Scientist: A lone phenylalanine sits among acidic side chains on this mostly helical site of a winged helix-turn-helix protein from Amycolatopsis.

The target is: MQITITPPLAPEDRLFLEDAAEGGALAHRARIVLLAAEGMAVKDIVTTLGVSKPTVILWRKRYAAEGIAGLADRPKPGRPRRVRPVVP

The starting nanobody is: QVQLVESGGGLVQAGGSLRLSCTASGRLDDNYILAWFRQAPGKEREFLATVLVRNDRAYYMDSVKGRFTISRDKGKNTVYLQMDSLKPEDTAVYYCTAHNLRSRYEYYWGQGTQVTVSS

How do they meet, numbering each chain sequentially?

Colleague: Every structure and outcome here is computed, with no binding measurements behind it. The binder's Leu52 in CDR2 and Leu101 in CDR3 flank that phenylalanine, target Phe16. Binder Arg54, Asn55 and Arg57 gather around target Asp19, while CDR3 reaches target Glu12, Asp13 and Glu66.

Scientist: What do the binder mutations Arg54Val, Asn55His, Arg102Tyr and Arg104Lys do?

Colleague: They are predicted to be deleterious. They replace two partners of target Asp19, a light touch on Ala72 and the arginine paired with Glu66. No reliable pose emerges, perhaps partly because valine cannot form a salt bridge.

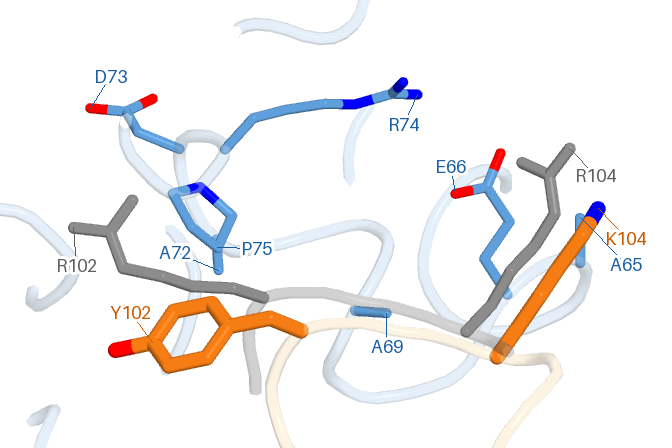
Arg104Lys and Arg102Tyr near target Glu66 and Ala72, with old side chains gray, new ones orange and target residues blue. These views use one predicted model apiece and draw its polar contacts as dashes; the text goes by what most predictions agree on, which may be fewer bonds.

Scientist: And His99Arg, Leu101Val, Tyr105Trp and Tyr107Thr?

Colleague: This set is predicted to be beneficial and becomes the working design. At binder position 99, a hydrogen bond to target Asp13 becomes a salt bridge. The valine still meets target Phe16 and Ile68, the tryptophan finds no steady partner, and the threonine gives up a hydrogen bond to target Glu12. The added charge plausibly helps, though its effect isn't isolated.

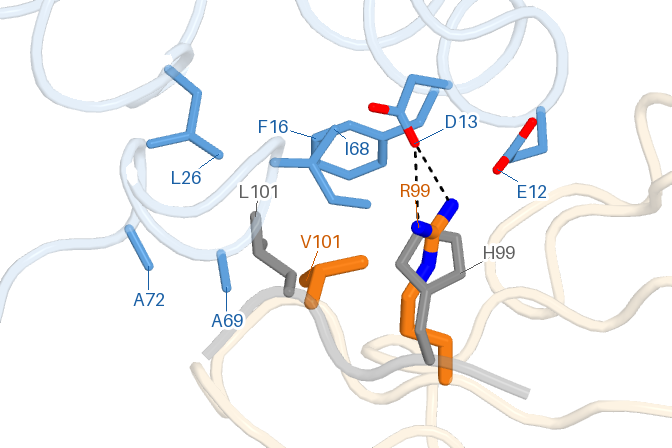
Leu101Val and His99Arg with target Asp13, Phe16 and Ile68.

Scientist: What about adding Arg99Asn, Ser103Glu and Arg104His?

Colleague: The predicted effect is deleterious. Salt bridges to target Asp13 and Glu66 disappear, along with a glancing contact on Ala69. Binder Trp105 now rests against target Ile68, Ala69 and Ala72, apparently without making up for the lost charge pairs.

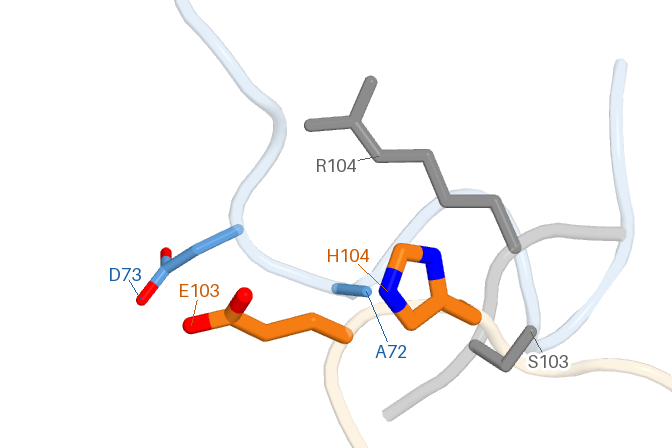
Arg104His and Ser103Glu with target Ala72 and Asp73.

Scientist: How do Leu28Ile, Leu52Ile and Ser103Leu fare?

Colleague: They are predicted to be strongly deleterious, with no dependable pose. Of the residues replaced, only Leu52 is well engaged, against target Leu15, Phe16 and Asp19. Isoleucine branches closer to the backbone and may fit there poorly despite being similarly hydrophobic.

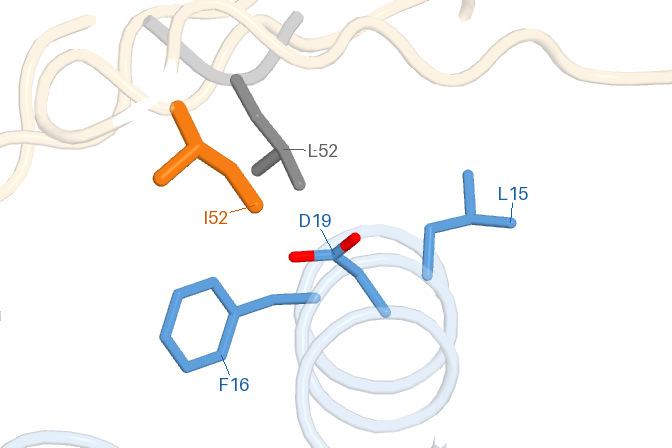
Leu52Ile with target Leu15, Phe16 and Asp19.

Scientist: Suppose the mutations are Leu52Pro, Asn55Leu and Arg99Tyr?

Colleague: Strongly deleterious, the prediction says, and the binder's placement is uncertain. Leucine cannot supply asparagine's side-chain hydrogen bond to target Asp19, and tyrosine lacks the charge that pairs with target Asp13. Proline may also distort CDR2.

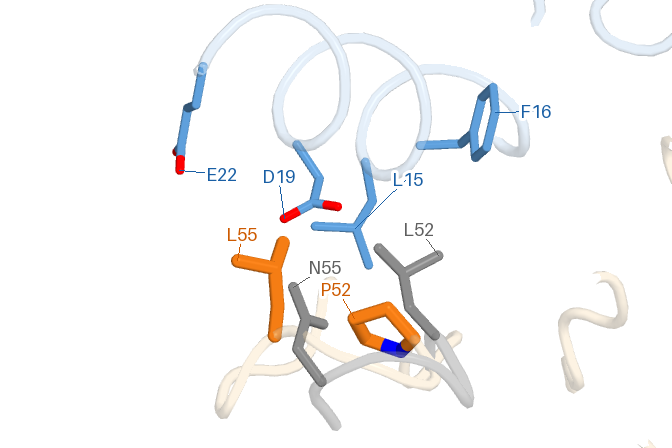
Leu52Pro and Asn55Leu near target Leu15, Phe16 and Asp19.

Scientist: And Leu52Pro with Asn55Asp, Arg57Ser and Tyr59Arg?

Colleague: That design is also predicted to be strongly deleterious. Its contacts can't be read, but it removes the arginine bridging target Asp19 and Glu22 and adds an acid nearby, so repulsion is plausible. It also replaces much of the packing around target Leu15.

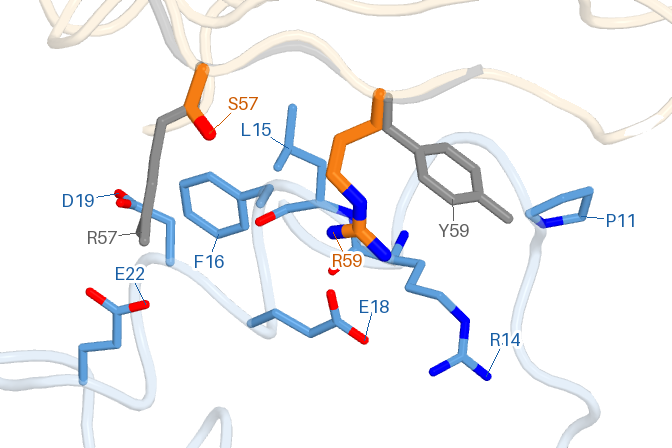
Tyr59Arg and Arg57Ser with target Arg14, Leu15, Asp19 and Glu22.

Scientist: What happens with Thr50Ser, Leu52Phe, Arg54Lys and Arg57Leu?

Colleague: Together they are predicted to be deleterious. The lysine keeps a salt bridge to target Asp19, but binder position 57 loses its bridges and binder Asn55 its hydrogen bond. The new serine and leucine only graze target Leu15, and the phenylalanine packs against target Asp19 alone. Fresh contacts, such as binder Trp105 on target Phe16, seem not to compensate.

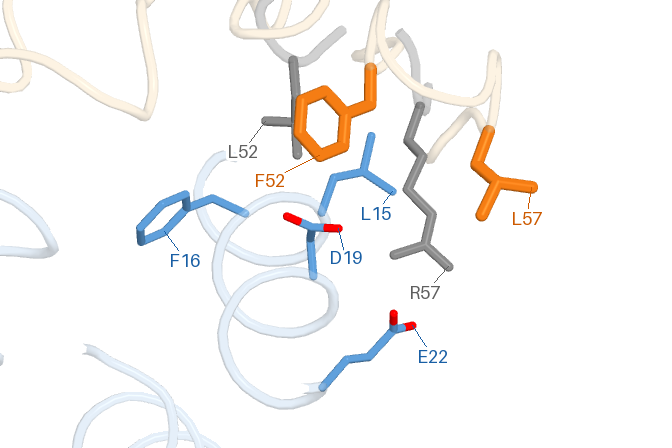
Leu52Phe and Arg57Leu with target Leu15, Phe16, Asp19 and Glu22.

Scientist: How about Thr50Ile, Val101Leu, Ser103Pro and Arg104Thr?

Colleague: The prediction is strongly deleterious, without a settled pose. Threonine cannot replace the salt bridge to target Glu66, proline may bend CDR3, and isoleucine may crowd target Leu15. These effects can't be separated from the swap beside target Phe16.

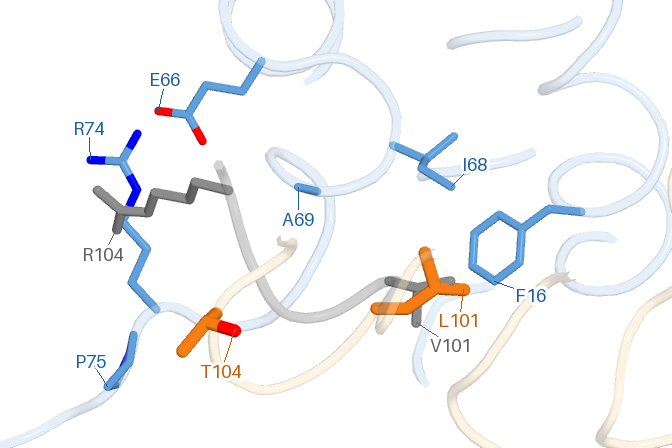
Val101Leu and Arg104Thr near target Phe16, Glu66 and Ile68.

Scientist: What of the aromatic set Leu52Phe, Tyr59Trp and Arg104Phe?

Colleague: It is predicted to be strongly deleterious, and no trustworthy complex results. Larger rings may not fit where the old side chains cover target Leu15, and phenylalanine offers target Glu66 no opposite charge.

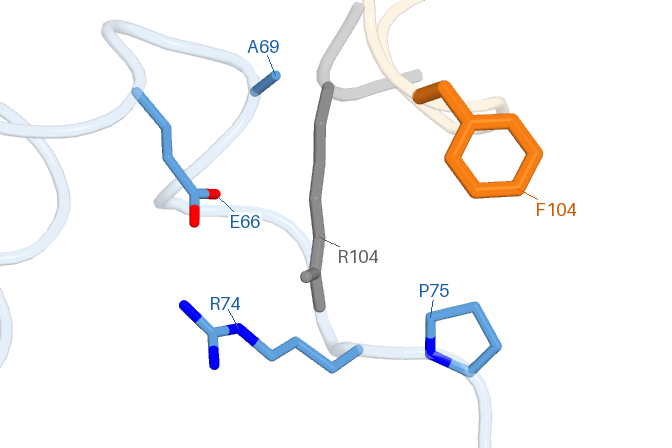
Arg104Phe with target Glu66, Ala69 and Arg74.

Scientist: And Arg57His, Ala58Leu, Arg102Tyr and Arg104Glu?

Colleague: A strongly deleterious effect is predicted. The pose is unresolved, but charge is a likely cause: the arginines serving target Asp19, Glu22 and Glu66 are gone, with an acid replacing Glu66's partner.

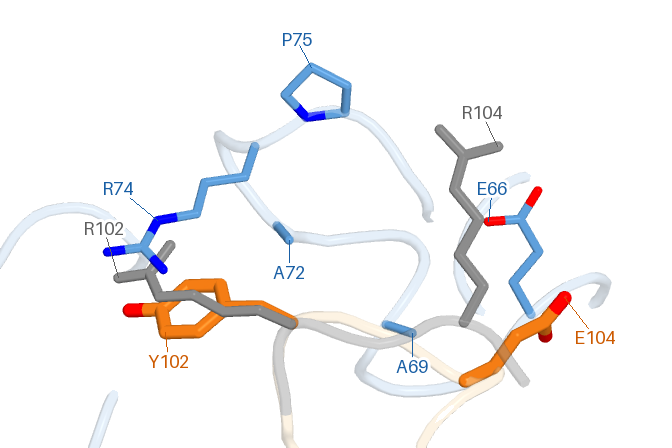
Arg104Glu and Arg102Tyr near target Glu66, Ala72 and Arg74.

Scientist: Where do Leu52Asn, Arg54Tyr, Arg99Ile and Arg104Lys lead?

Colleague: To a design predicted to be strongly deleterious, with no clear docking. Lysine preserves a positive charge, but the arginines paired with target Asp19 and Asp13 become uncharged residues. Polar asparagine probably also suits target Leu15 and Phe16 poorly.

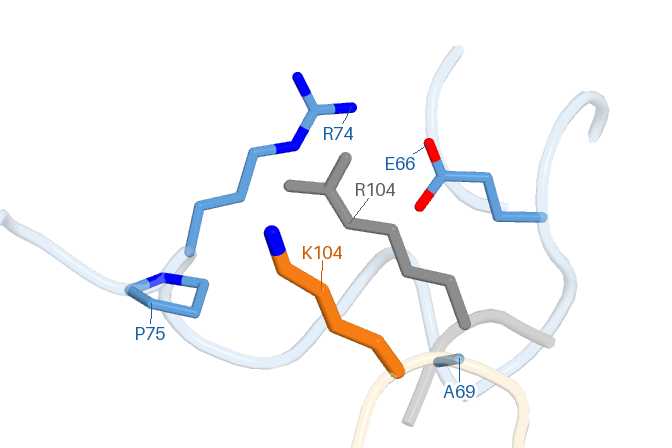
Arg104Lys with target Glu66, Ala69 and Arg74.

Scientist: What do Asn55His, Val101Met and Arg104Gln give?

Colleague: They too are predicted to be strongly deleterious. The old residues hydrogen-bond to target Asp19, pack against Phe16 and Ile68, and pair with Glu66. The new arrangement is uncertain, so lost charge and added bulk are only possible explanations.

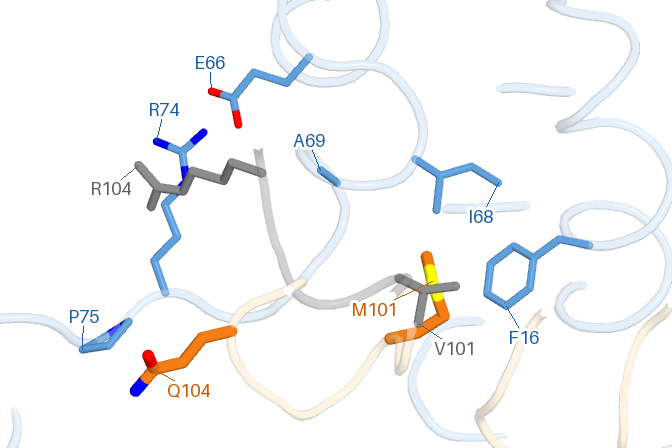
Val101Met and Arg104Gln with target Phe16, Glu66 and Ile68.

Scientist: And Thr50Tyr, Leu52Trp, Arg57Ile and Tyr59Trp?

Colleague: This combination comes out strongly deleterious in the prediction, lacking a credible pose. All the replaced residues touch target Leu15, where such large rings may collide. Isoleucine also cannot bridge to target Asp19 and Glu22.

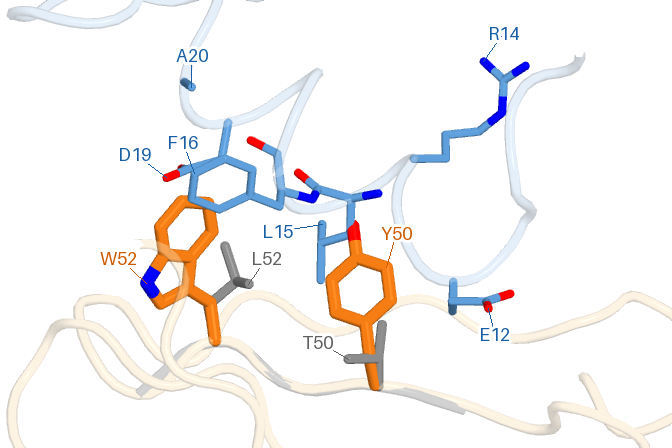
Leu52Trp and Thr50Tyr near target Leu15, Phe16 and Asp19.

Scientist: How do Tyr59Phe, Arg99Asp, Ser103Gly and Arg104Lys compare with the working design?

Colleague: They are predicted to be strongly deleterious, and the binder can't be placed reliably. Reversing the charge facing target Asp13 seems a likelier cause than removing a hydroxyl beside target Arg14 and Leu15, though glycine may also loosen CDR3.

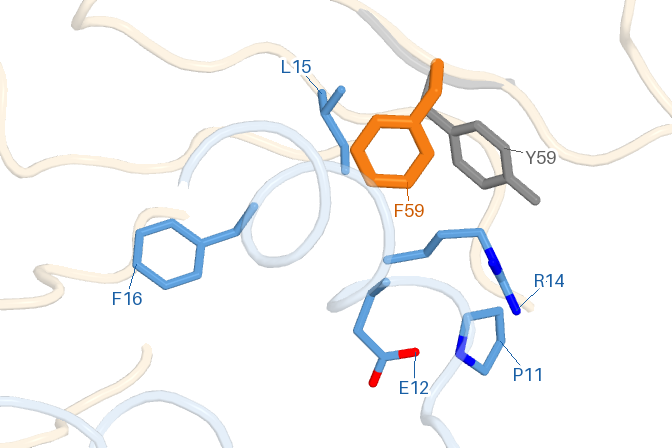
Tyr59Phe with target Pro11, Arg14 and Leu15.

Scientist: What about Tyr59Arg, Val101Leu and Thr107Arg?

Colleague: These are predicted to be beneficial, and all enter the working design. Binder Arg107 forms a salt bridge to target Glu12 where threonine had no steady contact, and binder Arg99 joins it. The restored leucine keeps the packing on target Phe16 and Ile68 and adds a backbone hydrogen bond to Ala69. Binder Arg59 still lies against target Arg14 and Leu15, despite Arg14's like charge.

Some packing is lost, including binder Ile33 on target Phe16, but the pairing with Glu12 may outweigh that. Tyr59Arg and Val101Leu each appear in an earlier deleterious set, so a group's outcome is no verdict on each member.

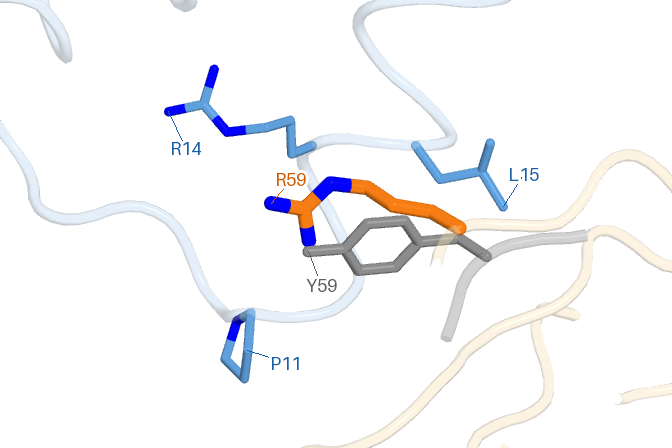
Tyr59Arg with target Pro11, Arg14 and Leu15.

Scientist: And Ile33Ala, Ala58Thr, Arg102Gln and Glu106Pro?

Colleague: The predicted effect is beneficial, so the working design takes them on. The alanine keeps isoleucine's contact with target Glu12, while the others touch the target lightly at most. Elsewhere, binder Arg59 gains a salt bridge to target Glu18, and binder Leu101 reaches target Glu12 but loses its backbone hydrogen bond. Binder Trp105 also sheds some packing. The mutated residues' own contacts don't explain the gain, which may be indirect.

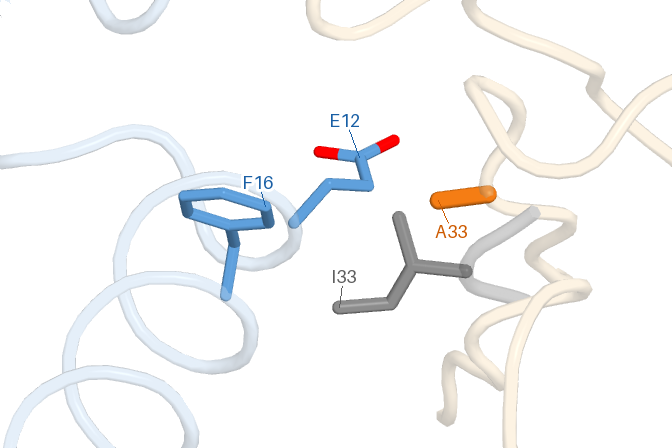
Ile33Ala with target Glu12 and Phe16.

Scientist: What follows from Arg59Lys, Arg99Lys and Leu101Ile?

Colleague: They are predicted to be strongly deleterious, leaving no convincing pose despite conserving charge. The arginines bridge to target Glu18, Glu12 and Asp13, and lysine may lack their reach and broad hydrogen-bonding tip. Isoleucine could also fit target Phe16 and Ile68 less well.

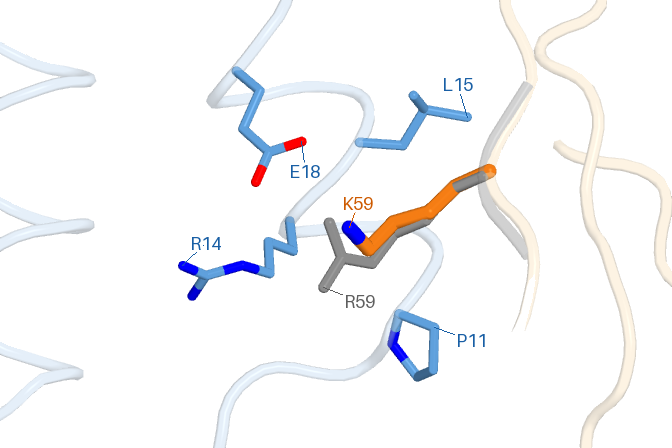
Arg59Lys with target Arg14, Leu15 and Glu18.

Scientist: Which design is best overall?

Colleague: The one carrying Ile33Ala, Ala58Thr, Tyr59Arg, His99Arg, Arg102Gln, Tyr105Trp, Glu106Pro and Tyr107Arg, with leucine back at 101. It is predicted to be far better than the start, with a confidently modelled interface.

Its sequence is: QVQLVESGGGLVQAGGSLRLSCTASGRLDDNYALAWFRQAPGKEREFLATVLVRNDRTRYMDSVKGRFTISRDKGKNTVYLQMDSLKPEDTAVYYCTARNLQSRWPRYWGQGTQVTVSS

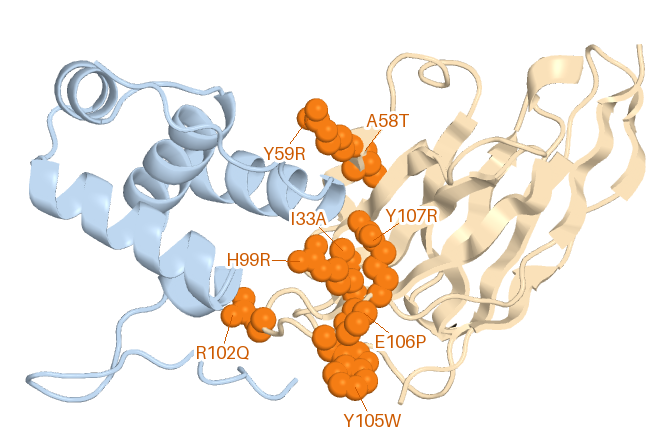
The final complex, with the target pale blue, the binder pale orange and side chains that differ from the start as orange spheres.

Scientist: So what does this target want from a binder?

Colleague: The predictions favor a compact hydrophobic center ringed by arginines. Binder Leu52 and Leu101 flank target Phe16, small Thr50 meets target Glu12 and Leu15, and framework Phe47 covers target Pro11. In CDR2, Arg54, Asn55 and Arg57 hold target Asp19, with Arg57 also reaching target Glu22 and Arg59 pairing with target Glu18. In CDR3, Arg99 and Arg107 engage the target's Glu12 and Asp13 patch, while Arg104 lies against target Glu66 and hydrogen-bonds to the backbone of Ala65.

They disfavor removing those positive charges, facing the target's acids with more acids, or crowding target Leu15 with large rings. Every design that replaces binder Leu52 or Arg104 fares worse, even with a close relative. Because the mutations always come in groups, these preferences for single positions remain inferences.